An arginine on a loop of serine acetyltransferase stood out at this binding site, offering a positive charge and hydrogen-bond donors beside a patch of hydrophobic side chains. The binder was a 77-residue minibinder. Every structure and every effect on binding described here was predicted computationally, and none was measured.

Target sequence: MRIMERAMTTPGIRRRLRDARRGLDDDARFLSELAGGQVARSPSLLQGLAHPSLRAGWLFRVASGGGAMGRVARNLLLSWHGCDVSPGARFLGALHLPHPHGVTIGIGVVIGDRVTIYQGVTLGANQAGRYPVIAEHVRIFPQSIVAGAVRVGAGATIGAQSFVSRDVPARAVTHRRAQPQNAVQPDNAVQPQNAVQPHEENR

Starting binder: MRRFDPDDVEAFAKSGRQPSAEDREDLRALAELLRELLRERGLADPDRYDGSPASYFYVAANDPKQFAAFIEFLRRR

This is the structural model for those sequences.
């Protein structure tokens, strides 16, 4: 058996659109499971493209394939959703975009099956050209950044407004980086005699 | 046991092409073989090499020595 023999051949437009449609169908099934069946599991193409989350997922896949069709899809993704994707990003299964705006997916990023990505998330390469790999069932909450050669392990949760530049273990929960402890000066600092009365004077 | 043409596996990793639904089963099988190789070499890190398709892409992108060893492992099979 020859695995991935088709990878040696550049896919035509029809095959790319069929693959993107299969992705939309995967997304619809996942969304239906998450919504308790309130979203159709097998929408028509028109129904899927009318749904913002499903439309964005479809555009992400078409844009990631590059070429002229990919550039058009990328422009639509940007203008309609404020989202962006570089060619060569890979989607390994269903993608959940609860609020499909402000999401940026950089070159080479790999996104596993059943990943949830909230609004304002950036998945980007670092200066060394290395990019994140997001395992299955990961959830990435709003406004977080995952940058560089980072593996986010299966089932992990990235809390909102996090900056992630190191691997995250499977099922781990991260939170946004706390305020630096050195922003609270140790009480060894000399305090002025006026430390208790700024309002009265000084101010 | 599944057999994989190592030239096709290497070409796919470099292609940037979206995996089809059919490719996903093959990617799981490849990822399991990669995990087996890394266990034999004493490099088992369950957070990085968990037998999932994502771990295959992680090694292909970020660990060229281990990816080359994996391609040679496939040639021996």
């Amino acid at each position: 058996m020859r695995i991935m023999e088709r990878a040696m051949t550049t896919p035509g437009i029809r095959r790319r659109l069929r693959d993107a449609r299969r992705g939309l169908d995967d997304d619809a099934r996942f969304l239906s499971e998450l919504a308790g069946g309130q979203v159709a599991r097998s929408p028509s193409l028109l129904q899927g493209l009318a749904h913002p989350s499903l439309r964005a997922g479809w555009l992400f896949r078409v844009a990631s394939g590059g070429g002229a069709m990919g550039r058009v899809a990328r422009n639509l993704l940007l203008s309609w959703h404020g989202c962006d994707v570089s060619p060569g990003a890979r989607f390994l299964g269903a993608l959940h975009l609860p609020h499909p705006h402000g999401v940026t997916i950089g070159i080479g990023v790999v996104i596993g099956d059943r990943v949830t990505i909230y609004q304002g998330v950036t998945l980007g390469a670092n200066q060394a050209g290395r990019y994140p790999v997001i395992a299955e069932h990961v959830r990435i909450f709003p406004q977080s950044i995952v940058a560089g050669a980072v593996r986010v392990g299966a089932g992990a949760t990235i809390g909102a407004q996090s900056f992630v530049s190191r691997d995250v273990p499977a099922r781990a929960v991260t939170h946004r980086r706390a305020q630096p402890q050195n922003a609270v000066q140790p009480d060894n600092a000399v305090q002025p005699q006026n430390a208790v009365q700024p309002h009265e004077e000084n101010r | 046991m599944r057999r994989f043409d190592p030239d096709d596996v290497e070409a796919f990793a470099k292609s940037g092409r979206q995996p089809s639904a059919e490719d996903r089963e093959d990617l799981r099988a490849l990822a399991e073989l990669l995990r087996e190789l890394l266990r034999e070499r004493g490099l088992a890190d369950p957070d990085r090499y968990d037998g999932s398709p994502a771990s295959y892409f992680y090694v292909a992108a970020n660990d060229p020595k281990q990816f080359a060893a994996f391609i040679e492992f496939l040639r021996r099979r």

That arginine, target R151, formed a salt bridge with binder D50. Nearby, the binder's third helix lay against target L92, V110, V133 and A135, while its first two helices met the target's N-terminal helix. This design was the first baseline, and a mutant replaced the baseline only when predicted to be better.

R3V with G16E made the modelled interaction far weaker. Binder R3 had only grazed target M1, and G16 had lain lightly against target G88 and R90. The mutant could not be placed reliably. Glutamate may have crowded a loop suited to glycine, but the two substitutions were not separated.

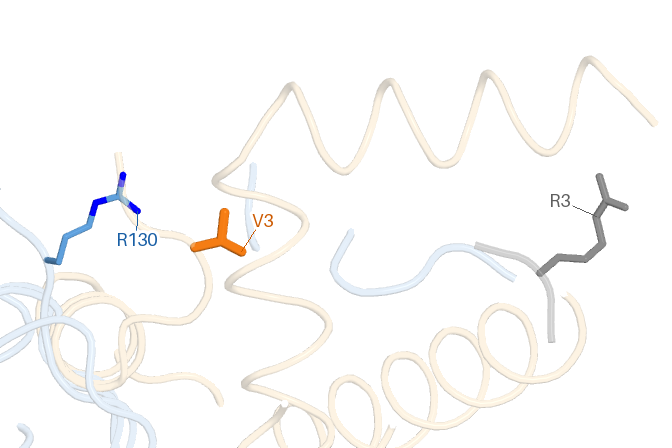
R3V near target R130, with the old side chain in gray, the new one in orange and the target in blue. Only one of the repeated predictions is pictured each time, with dashes for its possible hydrogen bonds; the discussion ignores those that don't recur across predictions.

With A11L, the modelled interaction also became much weaker. In the binder's first helix, A11 had rested on target M8, and with leucine no dependable binding position emerged. The space between the helices probably could not take the larger side chain.

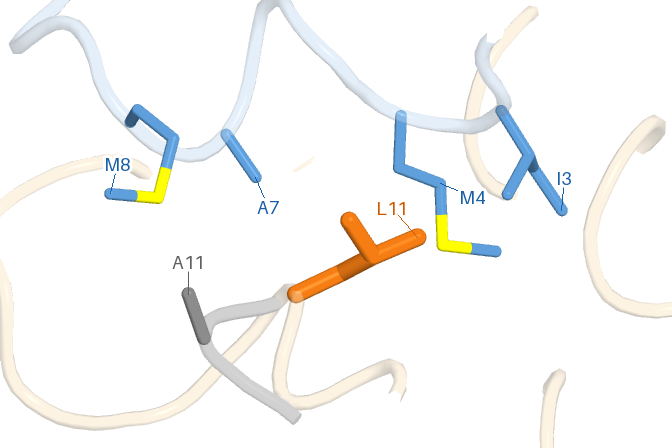
A11L with target I3, M4, A7 and M8.

D50A greatly weakened the modelled interaction. Alanine removed the carboxylate that had paired with target R151, and the binder's placement became uncertain. This suggested that the binder loop needed a negative charge opposite this basic surface.

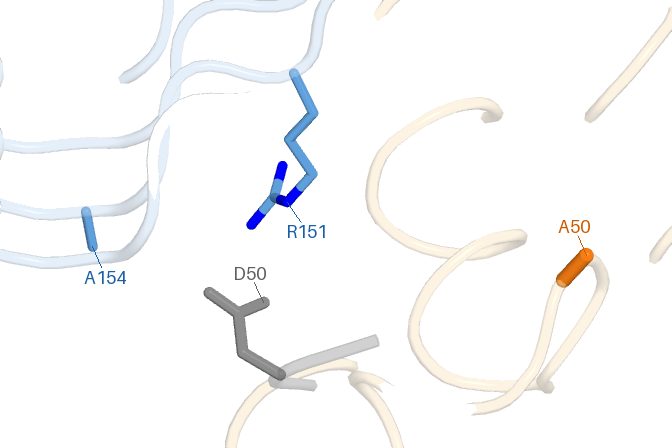
D50A with target R151 and A154.

D5E left the modelled interaction about the same and was not kept. Neither acid held a steady contact with the target. Elsewhere, binder S52 gained a hydrogen bond to target R151, while binder R2 lost its packing against target M1.

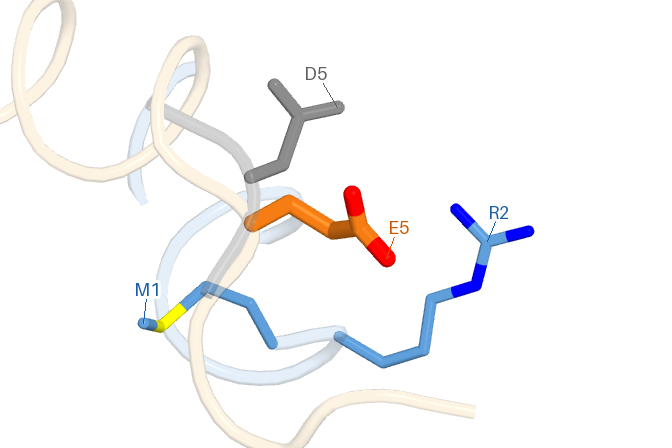
D5E with target M1 and R2.

The A54L mutant had a far weaker modelled interaction. Binder A54, in the third helix, had sat against target A135, and the mutant found no clear docking position. Two alanines can approach closely, so leucine plausibly held the surfaces apart.

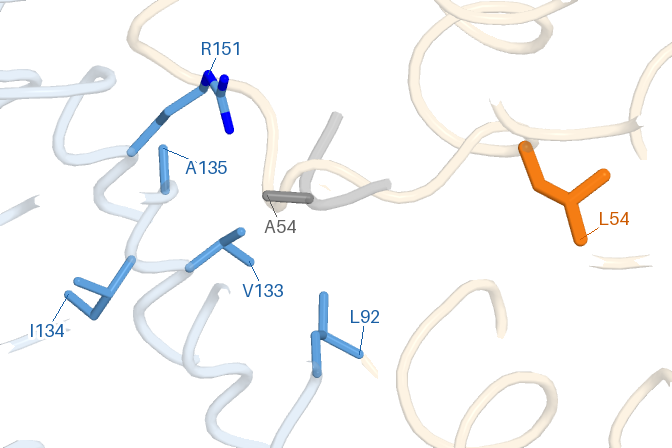
A54L with target L92, V133, I134, A135 and R151.

Combining S20E, R24P, S55F and F57Y made the modelled interaction much weaker. Binder R24 had formed a salt bridge with target D26 and engaged target L92, while F57 had packed against target R90, L92 and V110. Binder S20 and S55 had made only glancing contacts. The mutant had no trustworthy pose. Proline could have distorted the second helix, or added bulk could have crowded the third.

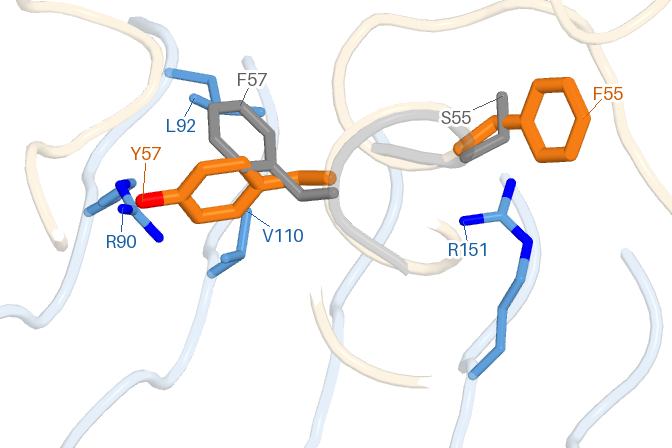
F57Y and S55F with target R90, L92, V110 and R151.

D50E made the modelled interaction far stronger, and this mutant became the baseline. Where aspartate had paired with target R151, glutamate paired with target R171 and packed against A170. The pose shifted: binder Y49 gained a backbone hydrogen bond with target A154, and binder Y58 settled onto target R90 and L92. Some packing on target M1 and I3 was lost, as was the hydrogen bond from binder Q18 to target S64. Taken with D50A, this suggested that the charge mattered and that an extra methylene let it reach a better arrangement.

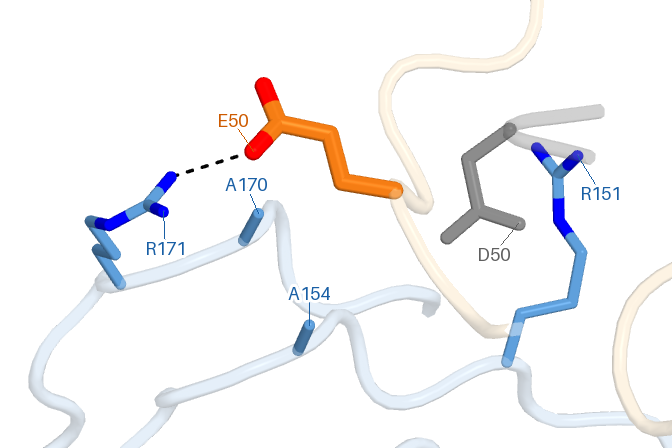
D50E with target R151, A154, A170 and R171.

On this baseline, A61T gave a much weaker modelled interaction. Binder A61 had brushed target Y131, whereas threonine held no steady contact. Binder D26 gained a salt bridge with target R6, but the backbone bond between binder Y49 and target A154 disappeared. A beta-branched residue may have suited the helix poorly and disturbed its seating.

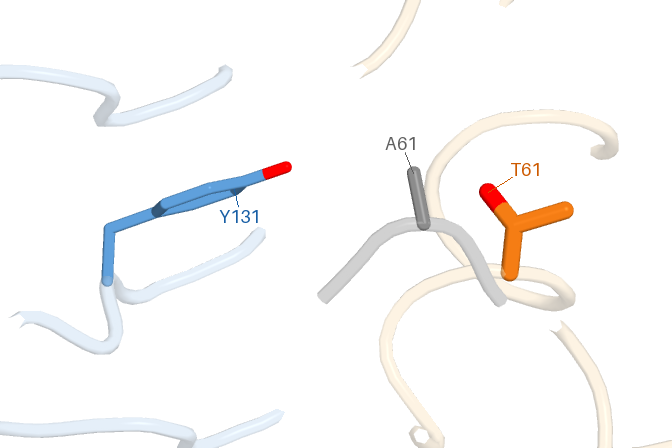
A61T with target Y131.

A11S and G16K together weakened the modelled interaction sharply. Binder A11 had lightly touched target M8, and G16 had skimmed target G88, A89 and R90. No reliable complex was predicted. Lysine would bring bulk and positive charge close to target R90, although the more polar serine could also have contributed.

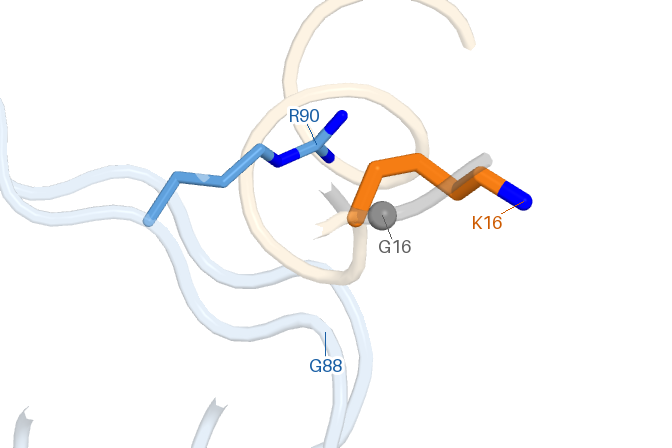
G16K with target G88 and R90.

The mutant carrying D8I, R24Q, E50I and N62P showed a far weaker modelled interaction. The original residues had all touched the target: D8 at M4 and E5, R24 at L92, E50 at A170 and R171, and N62 at Y131. The new contacts could not be assigned with confidence. Losing the salt bridge to target R171 and placing proline in a helix were both plausible causes.

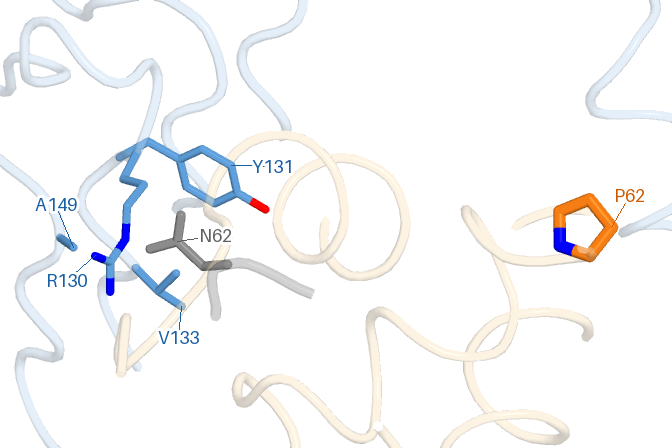
N62P with target R130, Y131, V133 and A149.

After Q18I and N62Q, the modelled interaction was much weaker. Binder Q18 had hydrogen-bonded to the backbone of target F91, and binder N62 to that of target Y131. The mutant lacked a well-defined pose. Isoleucine cannot make a side-chain hydrogen bond and glutamine moves the amide farther out, so either might have loosened an anchor.

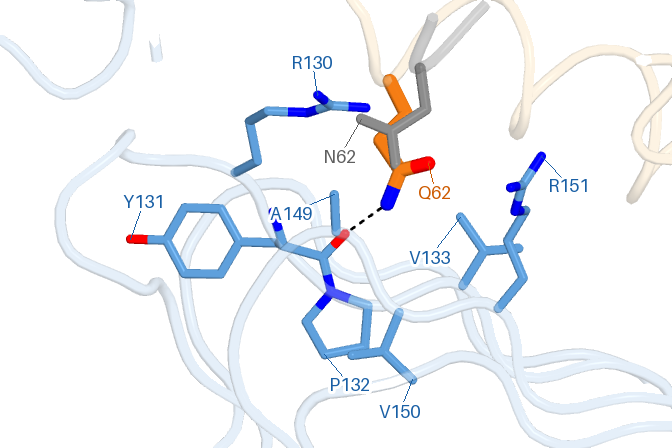
N62Q with target residues including R130, Y131, V133 and R151.

A31G with L37M made the modelled interaction stronger, and both were carried forward. These positions in the binder's second helix had no lasting contact with the target before or after, so the contacts did not explain the gain.

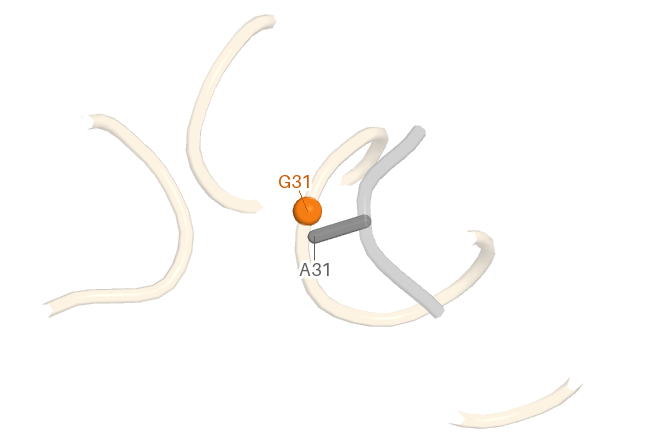
A31G, with no target residue close enough to be drawn.

Pairing R24P with V59S left the modelled interaction far weaker. Binder R24 had packed against target L92 and hydrogen-bonded to the backbone of F91, and proline did neither. Binder V59 had leaned on target V133 and R151, while serine kept only R151. Binder Y58 gained a hydrogen bond to target Y131, and binder Y49 lost contact with target V152. Reduced hydrophobic packing, helix distortion or both may have been responsible.

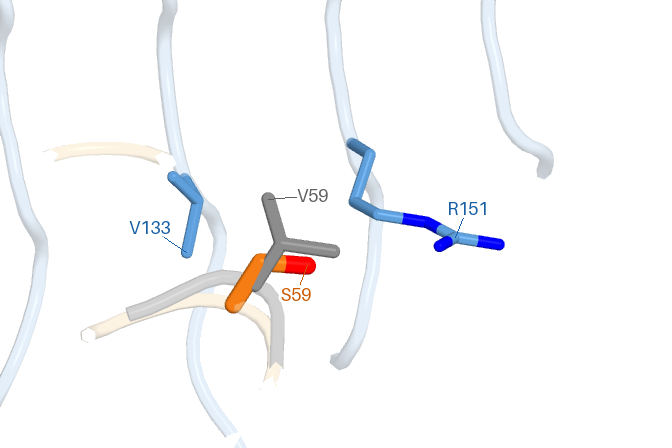
V59S with target V133 and R151.

M1G, R24L, G51T and S55T together strengthened the modelled interaction and entered the baseline. Binder L24 kept the packing on target L92 without arginine's hydrogen bond. Binder G51 and S55 had made only faint contacts, but T51 hydrogen-bonded to target R151, and T55 packed against target L92 while hydrogen-bonding to E136. Threonine's methyl and hydroxyl seemed suited to this mixed surface. Binder position 1 still had no steady contact. Elsewhere, binder A21 met target R22, and binder Y49 exchanged target A135 and V152 for D167 and V168. No single substitution could be credited.

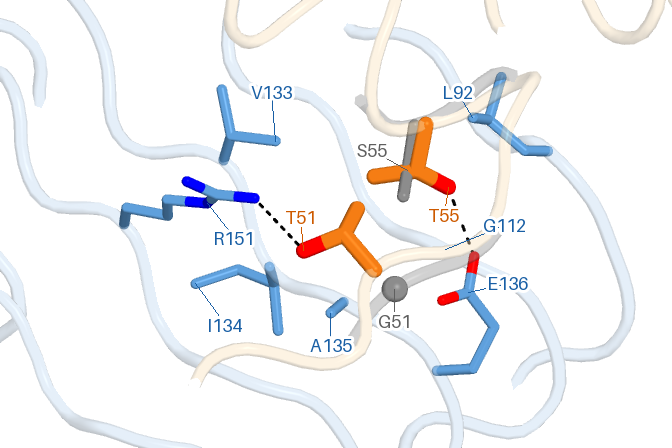
S55T and G51T with target residues including L92, A135, E136 and R151.

G16I made the modelled interaction much weaker. Binder G16 had just reached target G88 and R90, and with isoleucine the binder had no settled position. Acidic, basic and hydrophobic replacements had now all appeared in poorer mutants, though only this one was tested alone. Limited room or a need for glycine's backbone freedom would fit all three.

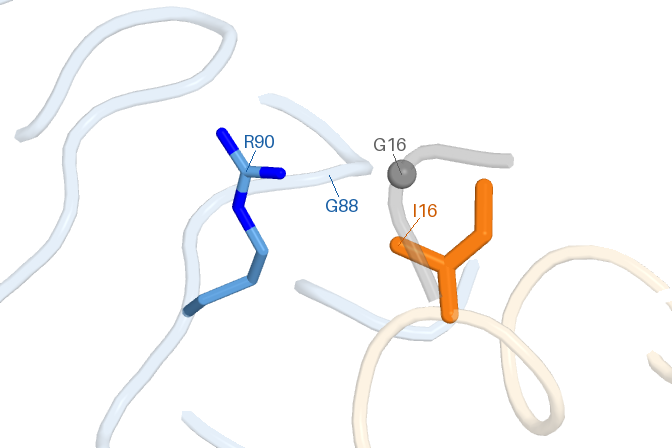
G16I with target G88 and R90.

The best design carried M1G, R24L, A31G, L37M, D50E, G51T and S55T. Its modelled interaction was far stronger than that of the starting binder, and its interface was predicted with confidence.

Final binder: GRRFDPDDVEAFAKSGRQPSAEDLEDLRALGELLREMLRERGLADPDRYETSPATYFYVAANDPKQFAAFIEFLRRR

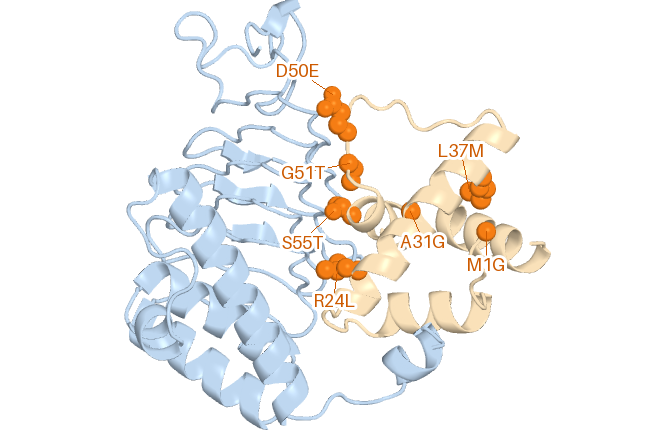
The whole final complex, with the target in pale blue, the binder in pale orange and the side chains that differ from the start as orange spheres.

Overall, the predictions favored an acidic binder loop against the target's arginines, with E50 reaching target R171 and D45 pairing with target R151. Glutamate at position 50 was the only gain traced to a single substitution. Beside it, the aromatic binder Y49 packed against target R151 and D167 to P169, and its backbone bonded to target A154. The best design also placed small hydroxyl side chains at binder 51, 52 and 55 toward target R151 and E136. Binder P19, L24, Y58 and V59 covered the hydrophobic patch of target L92, V110 and V133, and the amides of binder Q18 and N62 held the target backbone.

The predictions also favored keeping glycine at binder 16 and alanine at 11, 54 and 61. They argued against bulky or branched replacements at those positions and against removing the charge at 50. Proline at helical positions 24 and 62 looked unfavorable too, although it was only tried alongside other substitutions.